The target was a plasmid mobilization protein from Ruminococcus, and the binder was a nanobody.

Target sequence: MRADYDLKNKKTSITMTDEDYSIIERKARLKGMKISPYMVDCAVHNDDKLTPEIKAKIQTIINEACSIVSQYDRAAAEYIHEEGKKIWSW

Starting nanobody, with each chain numbered sequentially from its first residue: QVQLVESGGGLVQAGGSLRLSCAASGFTSNIQVNHWYRQAPGKEREWVAAIDNKFLDTHYADSVKGRFTISRDNAKNTVYLQMNSLKPEDTAVYYCNVLIYLGRGEFEDYWGQGTQVTVSS

Folding the sequences together gives this model.
């Protein structure tokens, strides 16, 4: 749990590209946040990513779906399989 | 009674190779995914690699990618971890994990007892 109230007593400067700034600003706006608190929130909670254990469970369900779809549309099953593997890049 | 038997650990010099095995027996449901994890002294357990049973797709932690290869022999119900170009940083107890799907969104997993890998300078 981050401390964010009257404890803003640490300061750092960050340099980034214009494109990165625009992407971060857009994402912050979608969450109703200013850019600095948005960046702190993301960094503090970055370890909420999917674990390999959860990825394996998701992959198992996707593989079952691929088996079913392949009976009707082999190209669609291959597409689902290839897109499903991308969870491991996350 | 379900059993996971890991083997292949040992002492090896840096740059060397080892092949770990994890033989599964007594499972009434098909194993869906096999994992390898490792734990060095004083560190948290870390995921190393995974292979799925359906398509045999493989996935690796960045720290081992290009050096380690996971594979599976479905006839023997055994998974392997080929470890090449070993470094002292690879020293750990290596654990086999299996994921079983029970249907209806329910899963179980099982762990082996671990096998020690020690890489000397």

The structures described here and the effects on binding are all computational predictions, the latter judged from how a structure prediction model scored each interface; none was measured.

### K to T at position 54 with F to W at position 107

The predicted effect of this pair of edits on target engagement was comparable to the incumbent, here the starting design, which was retained. Neither K54 in CDR2 nor F107 in CDR3 had held a stable contact with the target. In the variant, T54 lay against the target's N63, and W107 met the target's K57, T60 and I61. The modelled binding position also shifted, and the binder's D57 formed a salt bridge with the target's K85. The contacts do not explain why these gains brought no predicted benefit.

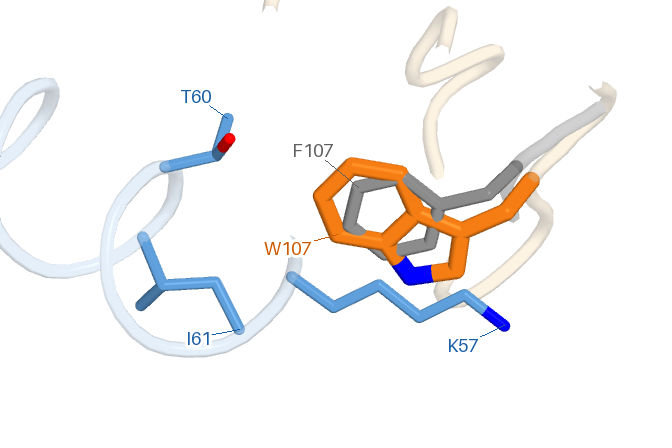
Close-up of F to W at position 107, with the old side chain in gray, the new one in orange and the target's K57, T60 and I61 in blue. These views use one predicted model apiece and draw its polar contacts as dashes; the text counts only contacts that most of the models share.

### D to N at position 52

Once N replaced D at position 52, the interaction between binder and target was predicted to strengthen by a large margin, and the variant became the incumbent. D52, in CDR2, had made no stable contact. N52 rested against the target's Q59 and hydrogen-bonded to its N63. The likely reason is that a neutral, polar amide suited these two polar neighbours better than a charged acid. The binding position shifted as well, bringing a salt bridge between the binder's D57 and the target's K85 and contact between the binder's Y101 and the target's I61, so the gain may not belong to N52's own contacts alone.

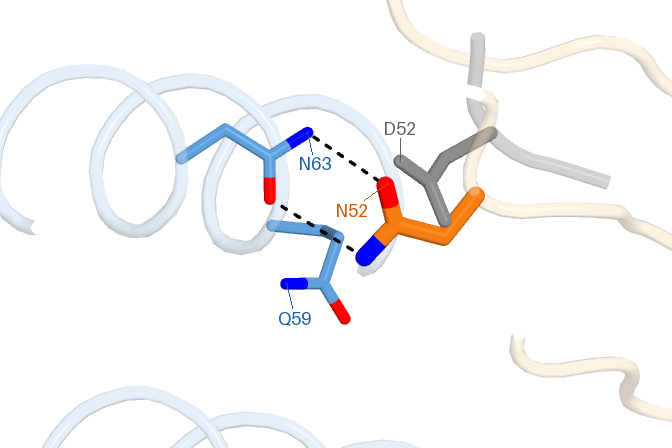
Close-up of D to N at position 52, with the target's Q59 and N63.

### K to P at position 54

One would expect this variant, compared with the incumbent, to bind the target more weakly, and the edit was not carried forward. In the incumbent, K54 of CDR2 lay against the target's N63 and S67 and hydrogen-bonded to S67. P54 kept only a slight contact with N63. The binder's F107 also lost its contact with T60, while N53 gained a backbone hydrogen bond to N63 and D57 came to rest against K85. The loss plausibly reflects proline's short, nonpolar side chain, which could not replace lysine's hydrogen bond.

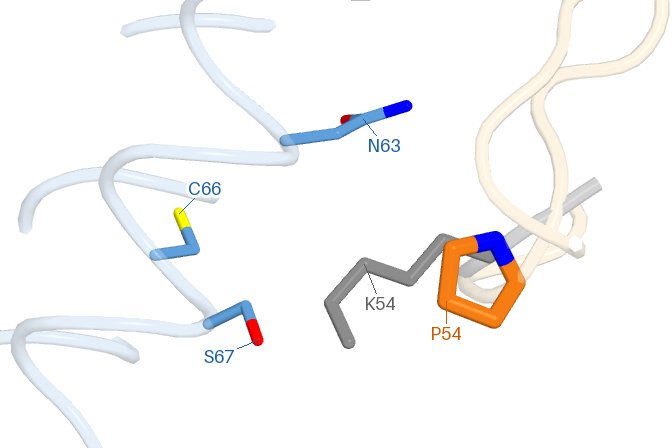
Close-up of K to P at position 54, with the target's N63, C66 and S67.

### F to L at position 55

Binding to the target after this edit was, tentatively, predicted to be much reduced, and the incumbent stood. F55, in CDR2, had rested against the target's C66 and H81. L55 still met H81 but no longer reached C66. Two hydrogen bonds from neighbouring binder residues also disappeared: K54 to the target's S67, and D57 to its H81. A plausible reading is that leucine, though nonpolar, was too small to replace the broad aromatic ring.

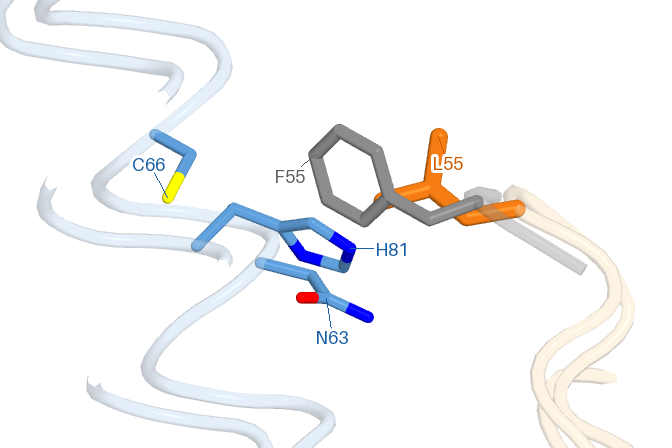
Close-up of F to L at position 55, with the target's N63, C66 and H81.

### F to Q at position 55

The predicted effect of this edit on target engagement was a reduction relative to the incumbent, which remained in place. As with leucine, Q55 kept F55's contact with the target's H81 and lost the one with C66. Nearby, the binder's D57 gave up its salt bridge with the target's K85, although the two residues still touched. Glutamine is polar and has no ring, which probably suited this spot poorly. The contacts do not explain why the predicted loss was smaller than with leucine.

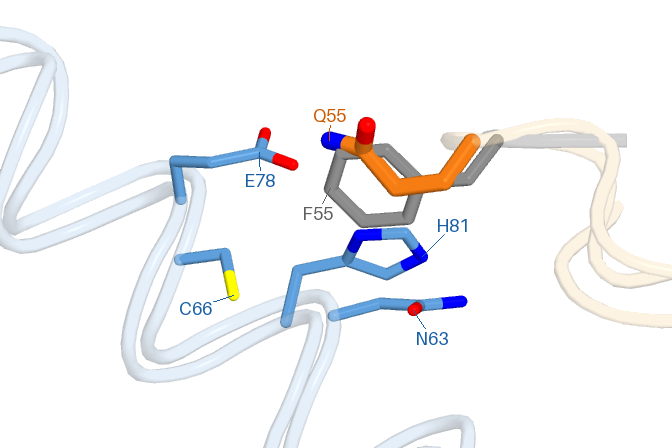
Close-up of F to Q at position 55, with the target's N63, C66, E78 and H81.

### F to E at position 107

Once E was introduced at position 107, the interaction between binder and target was predicted to weaken, and the edit was dropped. In the incumbent, F107 of CDR3 lay across the target's K57, T60 and I61. E107 kept K57, adding a salt bridge to it, but lost T60 and I61. The binder's Y101 also lost I61, while H35 gained contact with the target's W88 and D57 with its K85. The new charge pairing apparently did not repay the lost contacts, that with T60 among them.

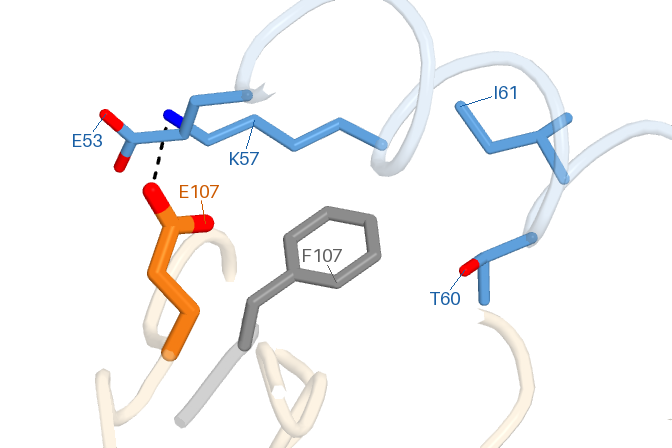
Close-up of F to E at position 107, with the target's E53, K57, T60 and I61.

### F to Y at position 107

One would expect this variant to bind the target more weakly than the incumbent, which was therefore kept. Y107 retained F107's contact with the target's K57 but not those with T60 and I61, and the binder's Y101 lost the same two residues. H35 gained W88 and D57 gained K85, as they had with glutamate. Tyrosine is as aromatic as phenylalanine, so the ring alone was evidently not enough; the lost contact with T60 is the likelier cause.

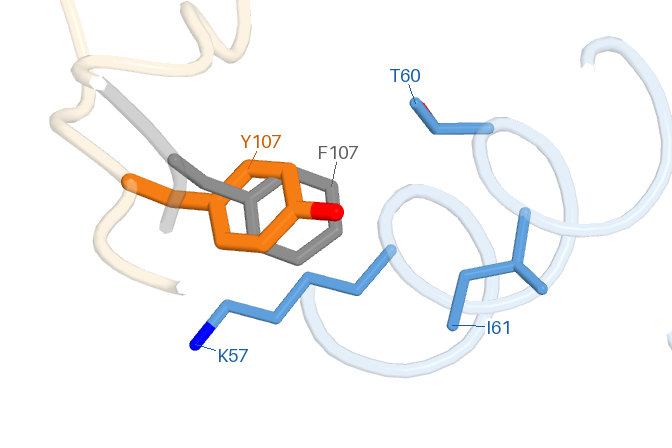
Close-up of F to Y at position 107, with the target's K57, T60 and I61.

### F to N at position 55

Binding to the target after this edit was, tentatively, predicted to be much reduced, and the incumbent was unchanged. F55 had rested against the target's C66 and H81. With N55, the model settled on no dependable binding arrangement, so there were no new contacts to interpret. The result is consistent with a need for a large, nonpolar side chain here, since asparagine is both small and polar.

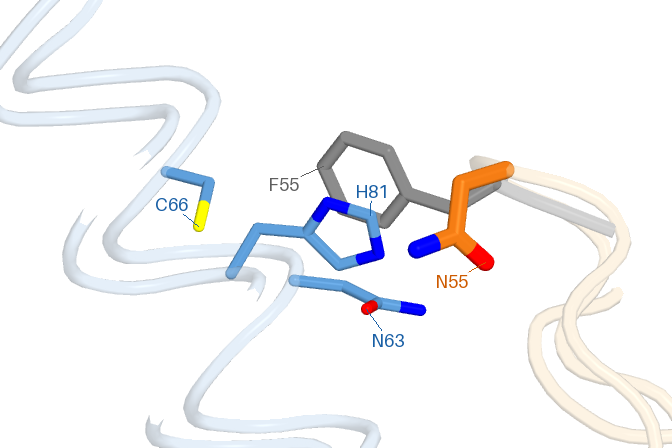
Close-up of F to N at position 55, with the variant laid onto the earlier design's pose beside the target's N63, C66 and H81.

### Q to H at position 32 with K to Q at position 54

The predicted effect of this pair of edits on target engagement was comparable to the incumbent, which was retained. Q32, in CDR1, had touched the target's T60 and hydrogen-bonded to N63 and E64. H32 kept both hydrogen bonds and lay against all three residues. In CDR2, Q54 preserved K54's hydrogen bond to the target's S67 and its contact with N63. The binder's H35 also gained W88. Polar side chains had replaced polar side chains with the hydrogen bonds intact, which may be why little changed.

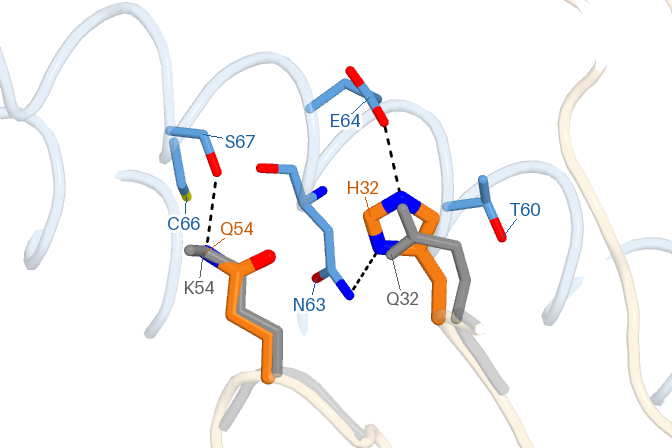
Close-up of Q to H at position 32 and K to Q at position 54, with the target's T60, N63, E64, C66 and S67.

### L to P at position 99

Once P was introduced at position 99, the interaction between binder and target was predicted to persist essentially unaltered, and the incumbent stayed. L99, in CDR3, had rested against the target's A56 and K57. P99 only grazed A56, K57 and T60, and the binder's Y101 lost its contact with T60. These thinner contacts would suggest some loss, and they do not explain why none was predicted.

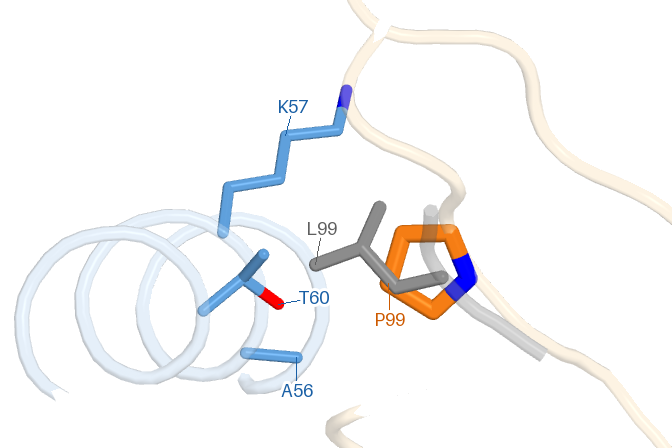
Close-up of L to P at position 99, with the old binder laid onto the new pose beside the target's A56, K57 and T60.

### H to L at position 35 with F to N at position 107

One would expect this double variant to bind the target more tightly than the incumbent, and both edits were carried forward. In CDR1, H35 had lain against the target's P52, whereas L35 met A56, a pairing of nonpolar side chains. In CDR3, N107 kept K57, gave up I61 and exchanged F107's contact with T60 for a hydrogen bond to it. The binder's D57 gained K85 and L99 gained T60, while V33 lost A56. Holding T60 through a polar bond may have helped, but the two edits were not separated.

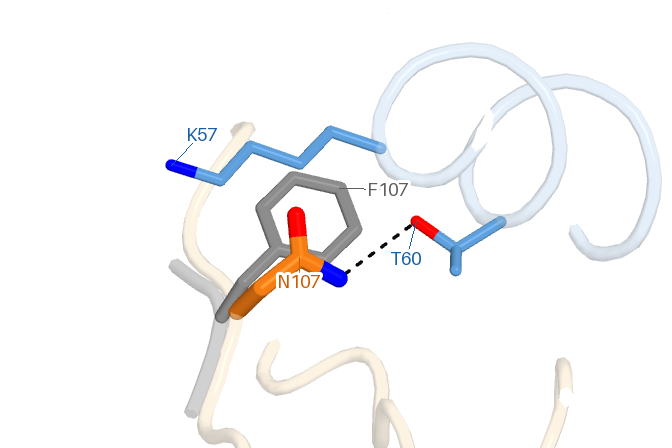
Close-up of F to N at position 107, with the old binder laid onto the new pose beside the target's K57 and T60.

### L to W at position 35 with K to Y at position 54

Binding to the target after this pair of edits was, tentatively, predicted to be much reduced, and neither was kept. W35 in CDR1 touched the target's P52, E53 and A56, where L35 had met only A56. Y54 in CDR2 stayed against N63 and S67 but lost K54's hydrogen bond to S67. That lost bond may have contributed, yet the contacts do not account for so large a drop, and the pair leaves open which edit was responsible.

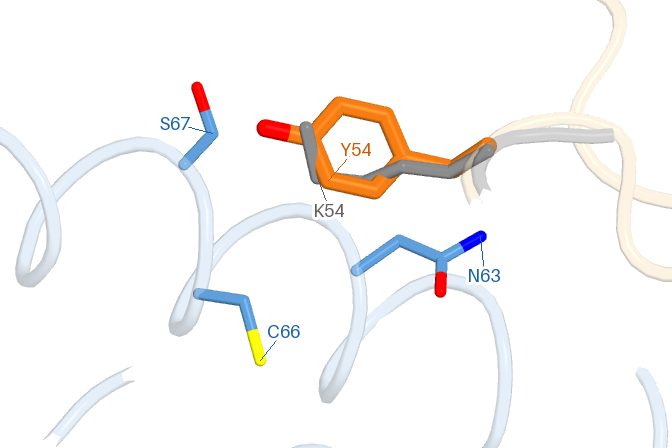
Close-up of K to Y at position 54, with the target's N63, C66 and S67.

### I to N at position 31 with K to P at position 54

The predicted effect of this pair of edits on target engagement was an improvement relative to the incumbent, and both were carried forward. I31, in CDR1, had made no stable contact. The side chain of N31 hydrogen-bonded to the backbone of the target's T60 and to N63, and lay against both. P54 again lost K54's bond to S67 and only grazed N63. Elsewhere in the binder, V33 gained A56 and W88, and N53 gained a backbone hydrogen bond to N63; Q32 lost T60 and its bond to N63, and L99 lost T60. Because proline at position 54 had earlier been predicted to weaken binding without this partner, N31's polar contacts are the likelier source of the gain, although the rest of the binder had also changed since.

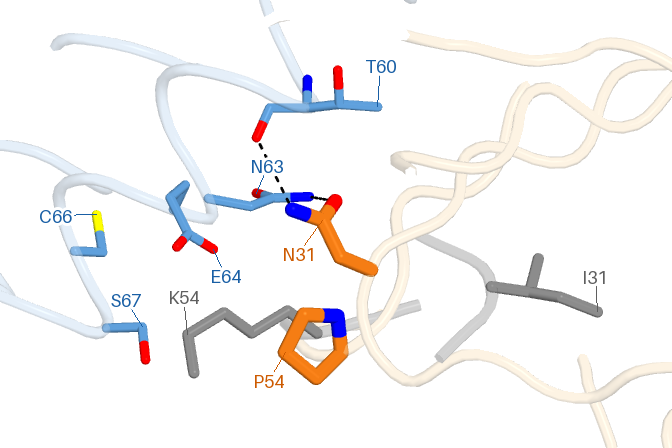
Close-up of K to P at position 54 and I to N at position 31, with the target's T60, N63, E64, C66 and S67.

### F to E at position 55 with Y to R at position 101

Once both edits were introduced, the interaction between binder and target was predicted to weaken, and the incumbent stood. F55 had rested against the target's N63, C66 and H81; E55 kept only H81. In CDR3, R101 held T60 and gained I61 but lost Y101's contact with E64. The salt bridge between the binder's D57 and the target's K85 also vanished. Replacing a nonpolar ring with a charged chain at position 55 probably contributed, though the share due to R101 is unknown.

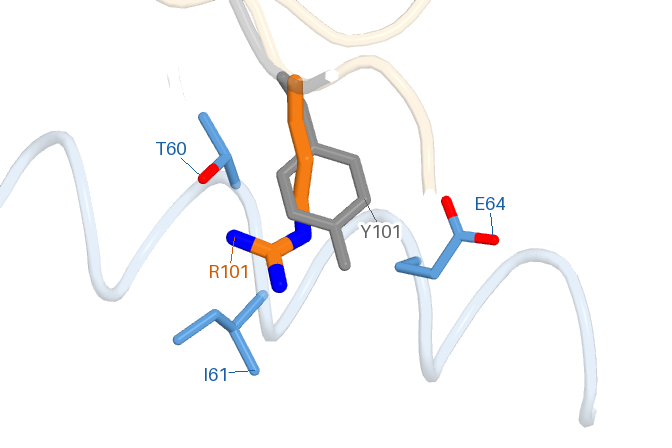
Close-up of Y to R at position 101, with the target's T60, I61 and E64.

### N to D at position 31 with N to D at position 107

One would expect this variant to bind the target far more weakly than the incumbent, which was kept. D31 retained N31's hydrogen bond to the target's N63 and its contacts with T60 and N63, but lost the bond to T60's backbone. D107 lost its hydrogen bond to T60 and only grazed K57. The binder's H59 gained K85. Both edits exchanged a neutral amide for a negative charge, and the missing bonds to T60 are a plausible joint cause.

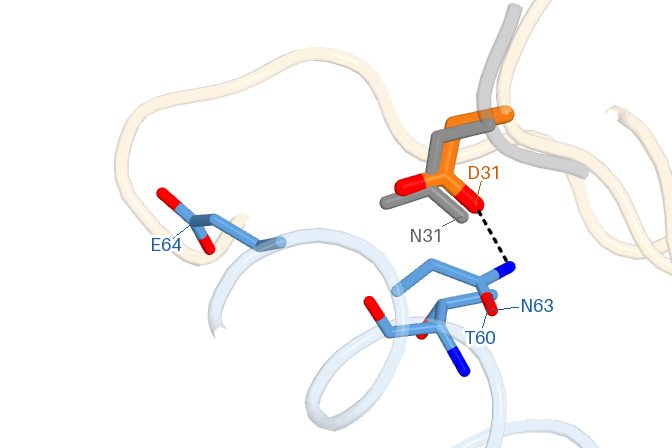
Close-up of N to D at position 31, with the target's T60, N63 and E64.

### N to L at position 52 with N to D at position 53

Binding to the target after this pair of edits was, tentatively, predicted to be much reduced, and neither was carried forward. Both positions lie in CDR2. L52 kept the target's Q59 and added W88 but lost N52's hydrogen bond to N63, while D53 preserved N53's backbone bond to N63. The binder's N31 gained a hydrogen bond to E64 but lost contact with N63, V33 lost W88, and D57 no longer lay against H81. Leucine's side chain cannot hydrogen-bond, which may explain part of the loss.

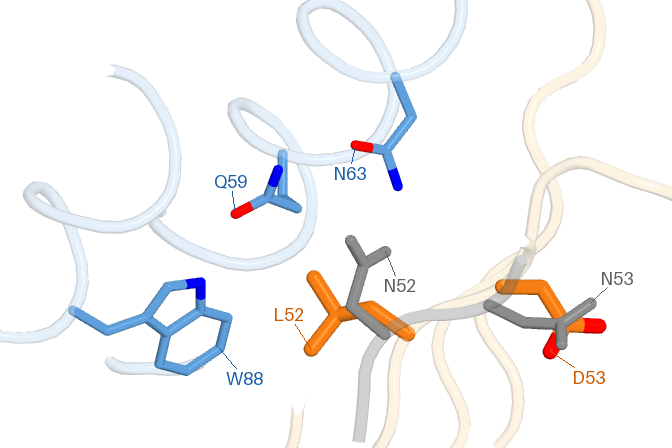
Close-up of N to L at position 52 and N to D at position 53, with the target's Q59, N63 and W88.

### D to E at position 109

The predicted effect of this edit on target engagement was comparable to the incumbent, which was retained. D109, in CDR3, had made no stable contact with the target. E109 carried the same negative charge on a longer chain, which brought it near the target's E53, also negative. Such a pairing would be mildly unfavourable, but it was probably too peripheral to matter.

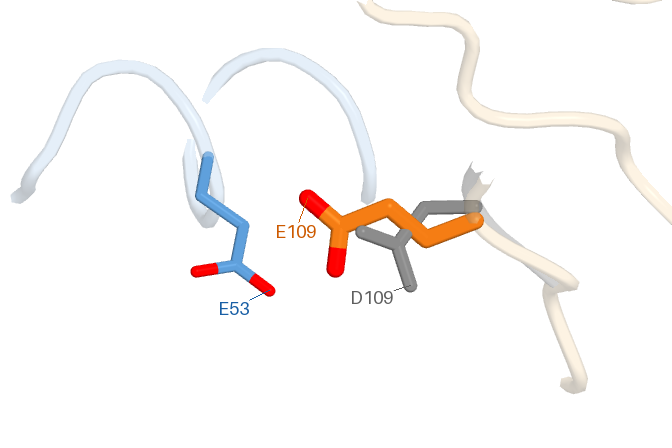
Close-up of D to E at position 109, with the target's E53.

### N to F at position 53 with D to Y at position 57

Once both edits were introduced, the interaction between binder and target was predicted to weaken greatly, and the incumbent was left unchanged. F53 lost N53's backbone hydrogen bond to the target's N63 and only grazed that residue. Y57, also in CDR2, kept D57's hydrogen bond to H81 and its contacts with H81 and K85, but not the salt bridge with K85. The binder's framework R45 gained a salt bridge with E53. Tyrosine has no negative charge to pair with K85, a likely contributor, although the edits were not tested apart.

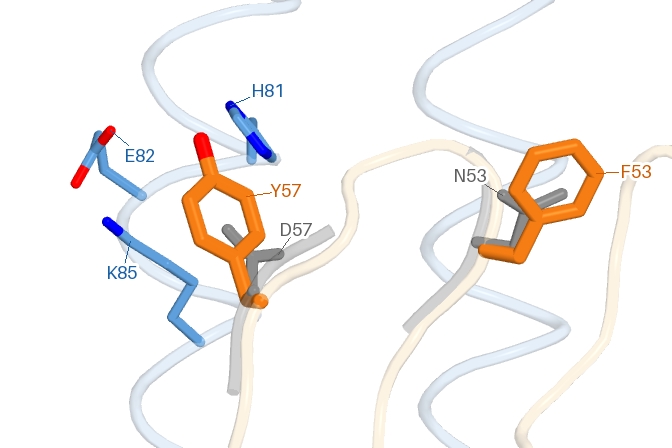
Close-up of D to Y at position 57 and N to F at position 53, with the target's H81, E82 and K85.

### The final design and what this target wants

The best design overall was the variant that joined N31 and P54 to the earlier N52, L35 and N107. It was predicted to bind far more tightly than the starting nanobody.

Final nanobody: QVQLVESGGGLVQAGGSLRLSCAASGFTSNNQVNLWYRQAPGKEREWVAAINNPFLDTHYADSVKGRFTISRDNAKNTVYLQMNSLKPEDTAVYYCNVLIYLGRGENEDYWGQGTQVTVSS

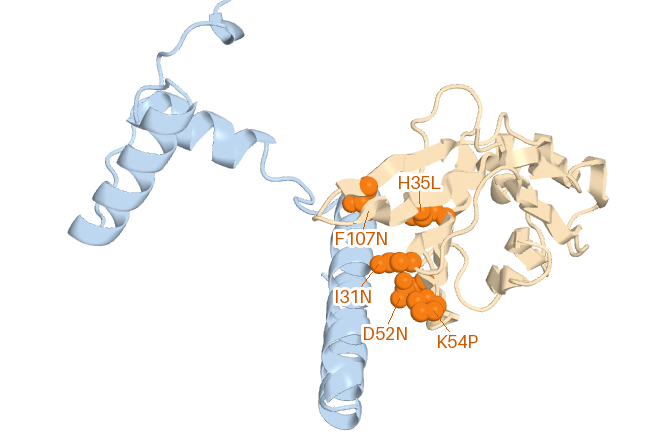
The whole final complex, with the target in pale blue, the binder in pale orange and the side chains that differ from the start as orange spheres.

The predictions favored a binder that met the target's helices with a nonpolar centre and well-placed polar groups around it. Position 55 wanted phenylalanine, against the target's N63, C66 and H81; leucine, glutamine and asparagine were each predicted to be worse, as was glutamate alongside a second edit. V33, L35 and L99 supplied further nonpolar contact around A56. Tryptophan at position 35 is best avoided on present evidence, though it was tried only with a second edit.

Small neutral amides suited the neighbourhood of T60 and N63. N52 had the clearest support, having been tested alone. N31 and N107 each arrived with a partner, so their support is less direct, and aspartate at both together was predicted to be far worse. At position 107, the variants that lost contact with T60 all fared worse. Position 53 contributed a backbone bond to N63, and phenylalanine there, tried together with an edit at position 57, coincided with its loss.

At position 57 the predictions favored an acid, which could pair with K85 and bond to H81. Position 54 was more tolerant: lysine served well at first, glutamine matched it alongside a second edit, and proline was acceptable only once N31 and the other later changes were present. Positions 99 and 109 each took their single edit with little predicted effect, which makes them reasonable places to vary for other purposes.